Scientist: The target is ZapA, a bacterial cell division protein, here from Rhodobacterales, and the binder is a 63-residue minibinder.

Target: MPEVKIEIGGRSFAVACQEGEEQFLYSAASLLDREAQTLLEQVGRMPEERMLLMAGLMLADKLVGSEERARAERAEASKLVQQIETLKAAPAERVEIPVVPDALRESLAEMAAQAEALADRIEESEES

Starting binder: GRRRRRRLSRRERREKMKMFVRMFKFFKKMFRERKRNGKSPSPPLLIMFDIFLYDFDDFLRDQ

Predicted complex (target, then binder):
């Protein structure tokens, strides 16, 4: 099993890693190192064990915040979809010549922009 | 009982106190930012703070 060296907060660690998983390890270490560098920059040197623990918790805190934002965006999108379904079902809007209200057009544009942004983030995380 | 002696020089104690001061400022900033944004502190942030307070209390008992 190959041994890989990673650097976090100016410290080097040797980690046993399965063949073919080295890039995932480097990516994870990079995320942790980003938090560790912020910590060192703002607080200064600290014991290695504490530096790693704090950096991990900083990363966990950012994950929680990211999940909250994603949840809010999904809820907003669902609300807009429901508005669209309500407008499409309205009897007074059923005329021979289709009419798209401005509010619906704007909502669709916002939904498309949000969907594209999400797709771009997913595509970026999936790129080799 | 006999105190286990772990000597920090005057400079080392001062440097460690400065580190603790910077950590207090760091947490103060994180908590204030979340309060201003209408967010409560996350469990990871609270755990970080508890660990920090424990370390600071331990430092004070050593000196």
């Amino acid at each position: 099993m190959p041994e890989v060296k990673i650097e976090i907060g100016g410290r080097s660690f040797a980690v046993a890693c399965q063949e073919g998983e080295e890039q995932f390890l480097y990516s994870a270490a990079s995320l942790l190192d980003r938090e560790a560098q912020t910590l060192l920059e703002q607080v200064g040197r600290m014991p290695e064990e504490r530096m790693l623990l704090m950096a991990g918790l900083m990363l966990a805190d950012k994950l929680v915040g990211s999940e909250e934002r994603a949840r809010a965006e999904r809820a907003e999108a669902s609300k807009l979809v429901q508005q669209i379904e309500t407008l499409k079902a309205a009897p007074a809007e059923r005329v021979e010549i289709p009419v798209v209200p401005d509010a619906l057009r704007e909502s669709l544009a916002e939904m498309a922009a949000q969907a594209e942004a999400l797709a771009d983030r997913i595509e970026e995380s999936e790129e080799s | 009982g006999r105190r286990r002696r772990r000597r920090l020089s005057r400079r080392e104690r001062r440097e460690k106190m400065k580190m603790f001061v910077r950590m207090f400022k760091f947490f103060k900033k994180m908590f204030r930012e979340r309060k201003r944004n209408g967010k409560s502190p996350s469990p990871p942030l609270l755990i970080m703070f508890d660990i920090f307070l424990y370390d600071f209390d331990d430092f004070l008992r050593d000196q």

What is the site like?

Colleague: It is mostly helical, with a hydrophobic stretch bordered by polar and charged residues. All structures and effects on binding here are computed, not measured.

Scientist: Each mutant alters the best binder so far, the parent sequence, and is compared with it. Consider F26L, in the first helix. The starting binder has no reliable pose, so F26 has no known contacts. Does it raise, lower or preserve binding?

Colleague: It is predicted to raise it greatly, and becomes the parent sequence. L26 rests against target V43, where a smaller, more flexible side chain probably fits better than a rigid ring.

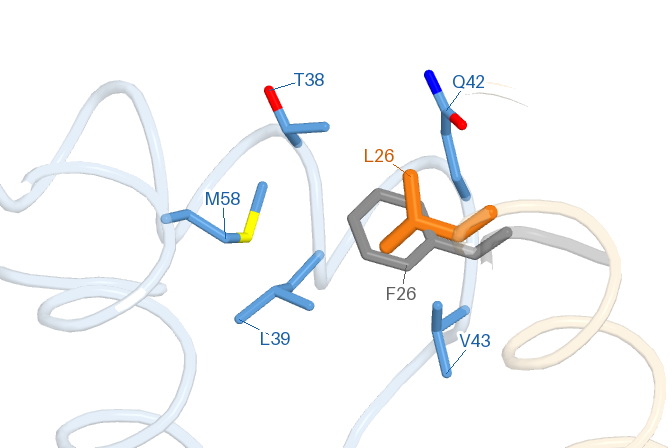
F26L near target T38, L39, Q42, V43 and M58, with the old side chain gray, the new orange and target residues blue. Each close-up shows one of several predicted models, with close polar atoms joined by dashes; the discussion ignores those that don't recur across predictions.

Scientist: K29 hydrogen-bonds to target Q42. Is K29F likely to strengthen binding?

Colleague: No, it probably weakens it. Phenylalanine cannot make that bond and finds no lasting partner, and binder L26 loses target V43 too.

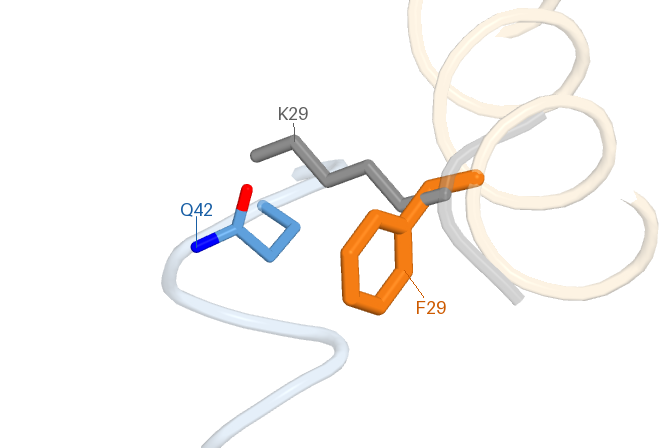
K29F near target Q42.

Scientist: M30 grazes target M58 and D61, while D55, in the second helix, forms a salt bridge with target R50. Does M30F+D55E improve complementarity?

Colleague: No, predicted binding worsens sharply, and no dependable pose remains. The ring may crowd the interface, or the longer acid may misplace the bridge.

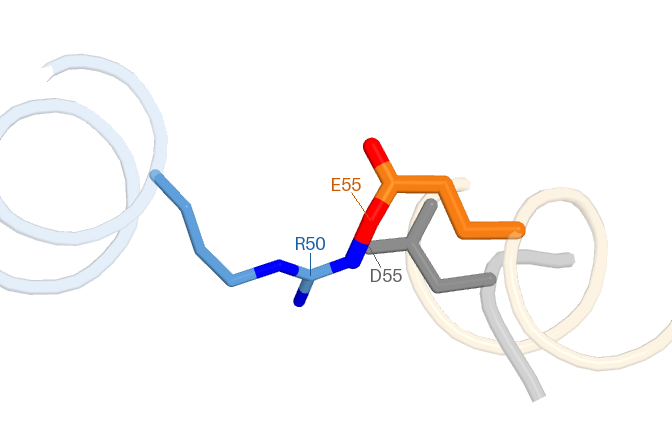
D55E near target R50.

Scientist: M23 packs against target V43, and F52 brushes target M54. Would you expect M23V+F52L to destabilise the complex?

Colleague: Yes, it is likely much less stable, with no clear pose. Both side chains shrink, possibly leaving gaps, but either could be responsible.

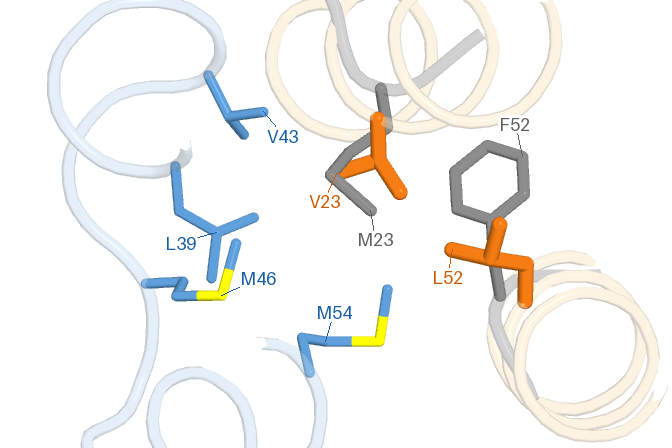
M23V+F52L near target L39, V43, M46 and M54.

Scientist: R22 lies against target Q42 and V43, hydrogen-bonding to the latter's backbone, and L45 skims target D61. Classify R22N+L45F: enhancing, neutral or detrimental?

Colleague: Neutral in the prediction, so the parent sequence stays. N22 keeps both interactions with V43, F45 still only skims D61, and binder M19 loses V43.

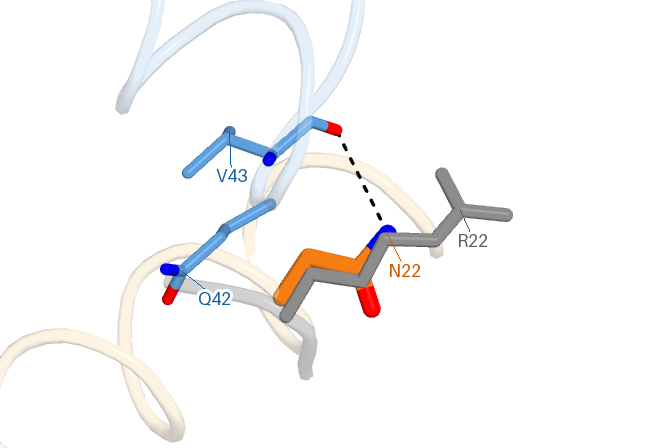
R22N near target Q42 and V43.

Scientist: R34 forms a salt bridge with target E68, and M48 sits on target M54, L57 and M58. Tell me if R34K+M48E compromises binding.

Colleague: Yes, predicted binding is badly compromised, and the pose becomes uncertain. Burying an acid among hydrophobic residues is a plausible cause, though R34K may contribute.

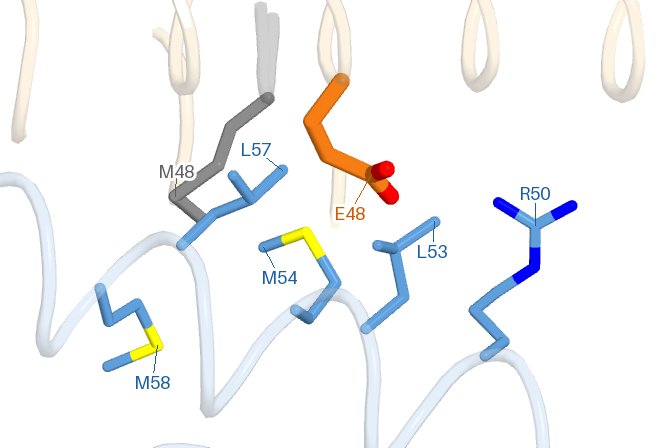
M48E near target R50, L53, M54, L57 and M58.

Scientist: Consider R22N alone, replacing the arginine that touches target Q42 and V43. Which way does binding go?

Colleague: Up, in the prediction, and this becomes the parent sequence. N22 retains only the packing against V43, so the contacts don't explain the gain. L45F apparently offsets the benefit when they are paired.

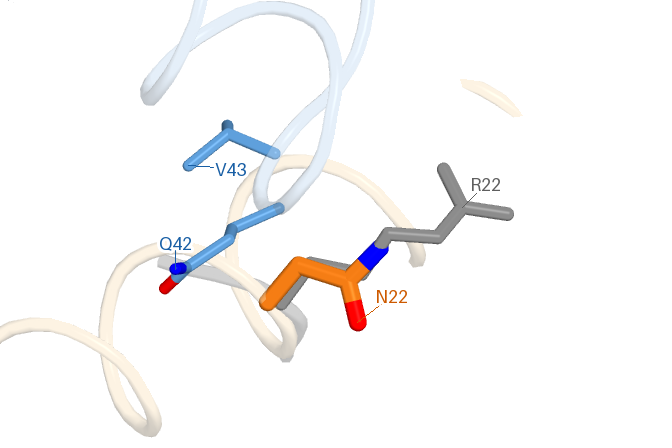
R22N near target Q42 and V43.

Scientist: M23 contacts target V43, and K39, in a binder loop, lies against target E68. Is M23L+K39E likely to strengthen binding?

Colleague: No, it probably weakens it. L23 keeps V43, but E39 puts a negative charge beside E68, which may repel it. Binder R34 gains a salt bridge and backbone hydrogen bond with target D61, while binder I47 loses target L57.

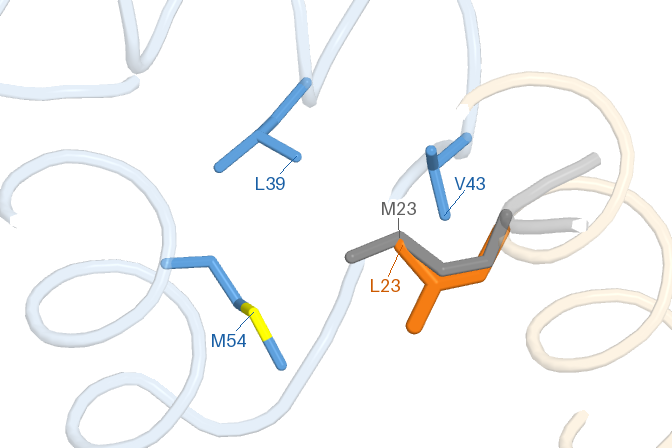
M23L near target L39, V43 and M54.

Scientist: In the second helix, P44 nestles against target A60, D61 and V64, and I47 against target L57. Does P44F+I47F improve the fit?

Colleague: No, computed binding is far worse, with no trustworthy pose. Two large rings may be more than this close-fitting patch can hold.

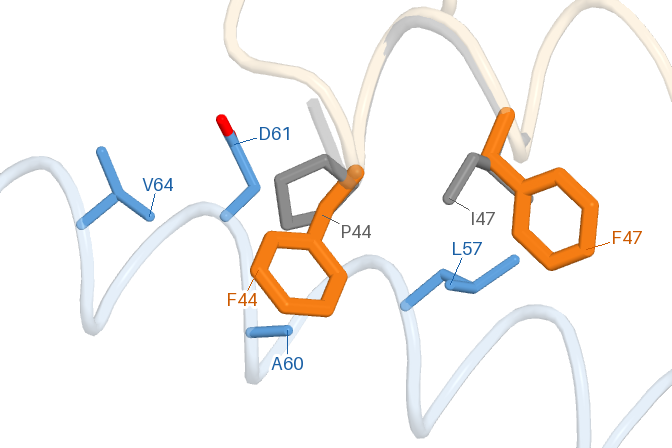
P44F+I47F laid onto the earlier design's pose, near target L57, A60, D61 and V64.

Scientist: Would you expect I47A, trimming that contact with target L57, to destabilise the complex?

Colleague: No, stability likely stays about the same, and the parent sequence stands. A47 hardly reaches L57, but binder P44 now packs there, perhaps compensating.

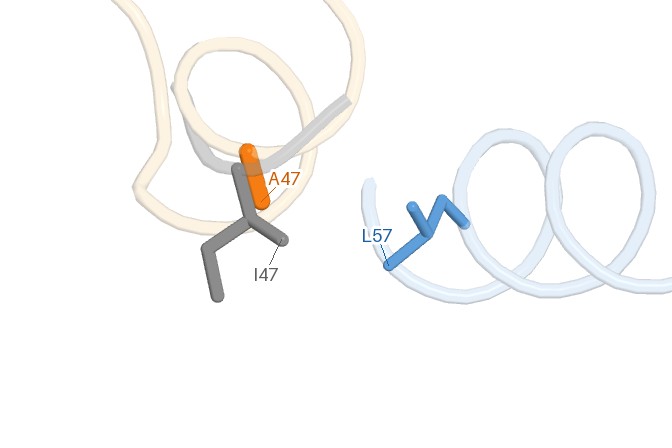
I47A near target L57.

Scientist: R34 pairs with target E68. How would you classify the effect of R34N on affinity?

Colleague: Detrimental, as modelled. The short, neutral asparagine holds no steady contact, suggesting that reach and positive charge matter here. Binder K39 also loses E68, and binder I51 loses target R50.

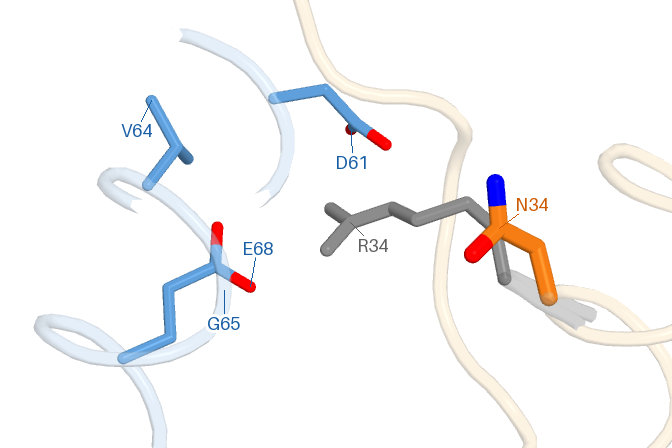
R34N near target D61, V64, G65 and E68.

Scientist: M23 meets target V43, and F52 just reaches target M54. Tell me if M23L+F52Y compromises binding.

Colleague: It doesn't; it is predicted to strengthen it, and both mutations enter the parent sequence. L23 and Y52 keep those contacts, and binder P44 adds target L57. Slightly better seating is possible, but neither mutation can be credited alone.

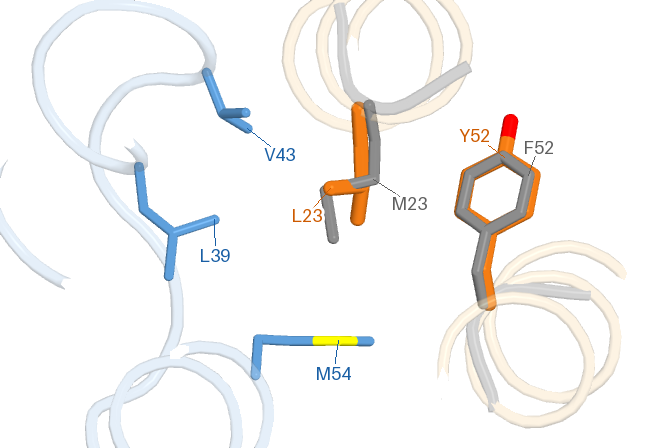
M23L+F52Y near target L39, V43 and M54.

Scientist: P44 now touches target L57, A60, D61 and V64. Consider P44K. Does it raise, lower or preserve binding?

Colleague: It lowers predicted binding drastically, leaving no reliable pose. Compact proline probably suits this snug spot and may shape the start of its helix; a long, charged lysine offers neither advantage.

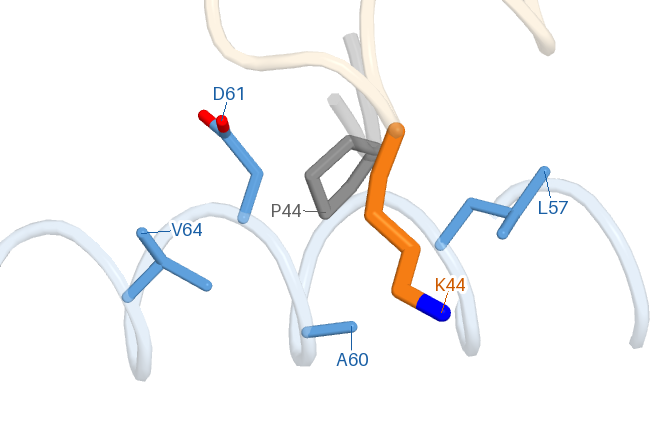
P44K near target L57, A60, D61 and V64.

Scientist: K39 rests on target E68. Is K39E by itself likely to strengthen binding?

Colleague: No, it probably weakens it greatly. E39 forms a salt bridge with target R69 but sits near the like-charged E68, and binder P44 loses target L57. These costs seem to outweigh new bonds from binder N22 to target V43 and binder R34 to target D61.

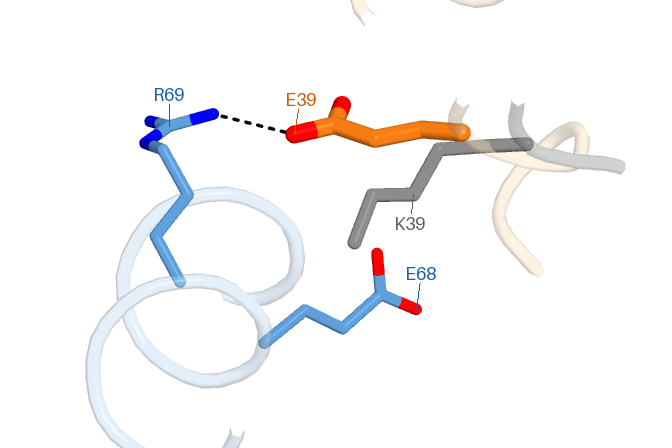
K39E near target E68 and R69.

Scientist: K28, in the first helix, has no lasting target contact. Does K28M improve complementarity?

Colleague: No, predicted binding is essentially unchanged, so it isn't kept. M28 also stays clear of the target, which probably explains the indifference.

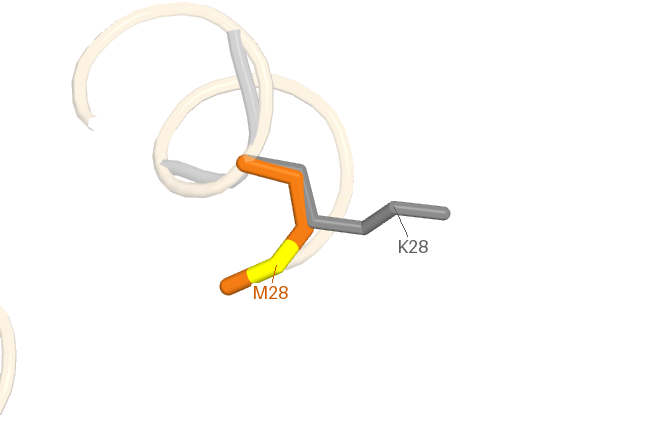
K28M, with no target residue close enough to draw.

Scientist: F27 packs against target M54, and K39 against target E68. Would you expect F27I+K39E to destabilise the complex?

Colleague: No, the complex is likely stabilised, and both mutations carry forward. I27 has no steady contact, E39 remains beside E68, and binder P44 loses target L57. However, binder M19 gains target V43, binder M30 packs against target M58, and binder R34 bonds to target D61's backbone. Since K39E alone does badly on the same parent sequence, F27I makes the difference, perhaps by letting the first helix settle closer.

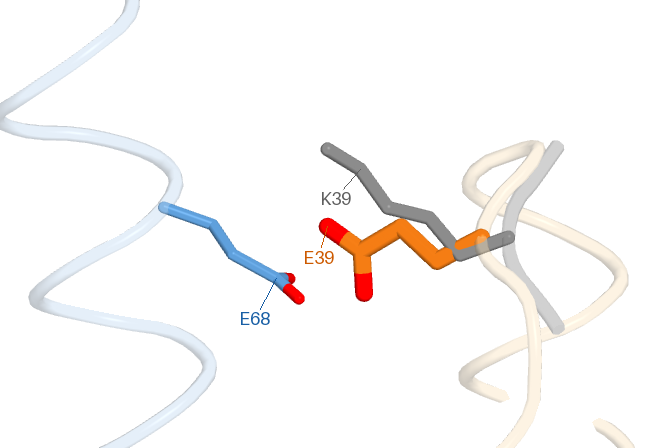
K39E near target E68.

Scientist: R34 now bridges target D61 and E68 and bonds to D61's backbone, while I47 contacts target L57. Is R34K+I47L enhancing, neutral or detrimental?

Colleague: Neutral by prediction, and not adopted. K34 retains only the D61 salt bridge, L47 keeps L57, and binder P44 regains it. Preserving charge and hydrophobicity seems sufficient here.

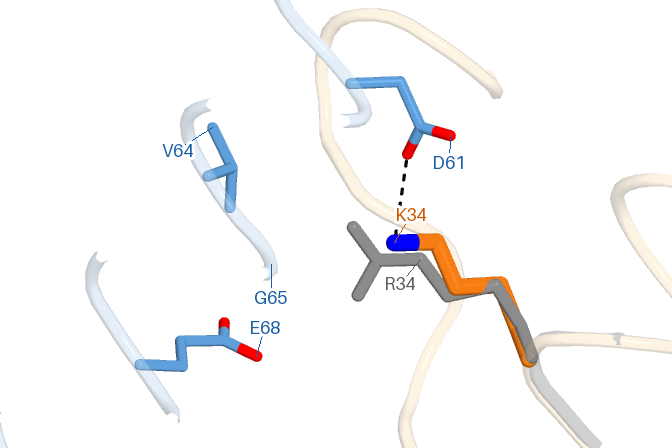
R34K near target D61, V64, G65 and E68.

Scientist: R6, in a loop near the binder's N-terminus, makes no steady target contact. Tell me if R6K compromises binding.

Colleague: No, predicted binding is intact but no better, so R6 stays. K6 keeps the charge and likewise has no regular partner.

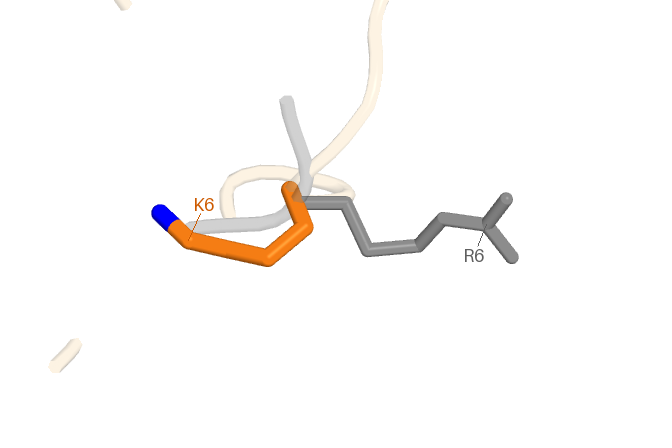
R6K, with no target residue close enough to draw.

Scientist: S42, in a binder loop, hydrogen-bonds to target D61 and touches target V64, while Y52 grazes target M54. Consider S42N+Y52F. What happens to binding?

Colleague: It is predicted to fall steeply. N42 keeps both contacts and adds packing against D61, and F52 still grazes M54, so the contacts don't explain it. The larger asparagine or the missing tyrosine hydroxyl could be responsible.

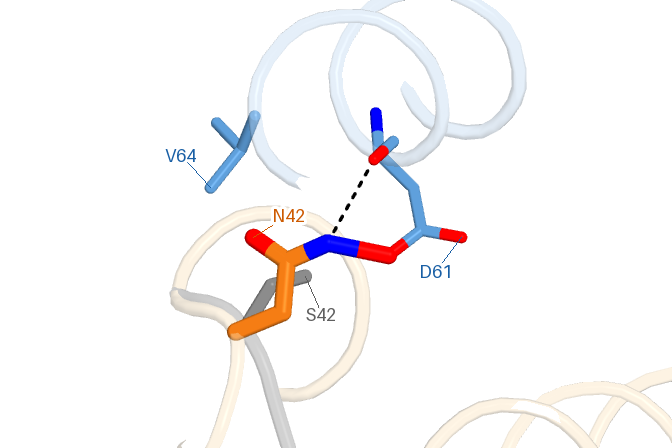
S42N near target D61 and V64.

Scientist: Which design is best overall?

Colleague: The one carrying R22N+M23L+F26L+F27I+K39E+F52Y. It has a confident modelled interface and far better predicted binding than the start.

Its sequence: GRRRRRRLSRRERREKMKMFVNLFKLIKKMFRERKRNGESPSPPLLIMFDIYLYDFDDFLRDQ

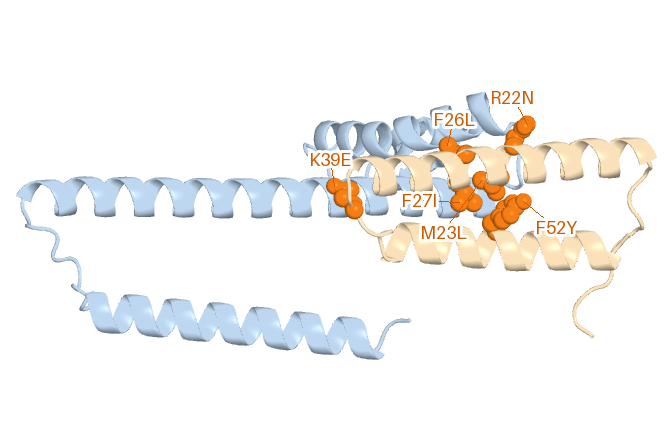
The whole final complex, target pale blue and binder pale orange, with side chains that differ from the start as orange spheres.

Scientist: What does this target want from a binder?

Colleague: The predictions favor a hydrophobic centre of moderately sized side chains. Binder M19, N22, L23 and L26 gather around target V43, with leucine preferred to phenylalanine at 26. Binder M30, M48 and I51 cover the target's L53, M54, L57 and M58 patch. Compact proline suits binder position 44, against target A60, D61 and V64, while 47 tolerates alanine, leucine or isoleucine.

Around that centre, they favor matched polar partners: binder K29 for target Q42, S42 for target D61, D55 for target R50, and a long positive side chain at 34 for target D61 and E68. The best design also has isoleucine at 27 and tyrosine at 52, though neither is examined alone.

They argue against phenylalanine at binder position 29, asparagine at 34 and lysine at 44. On evidence from paired mutations only, they also disfavor rings at 30, 44 and 47 and an acid at 48. Glutamate at 39, beside target E68, is best avoided unless F27I accompanies it.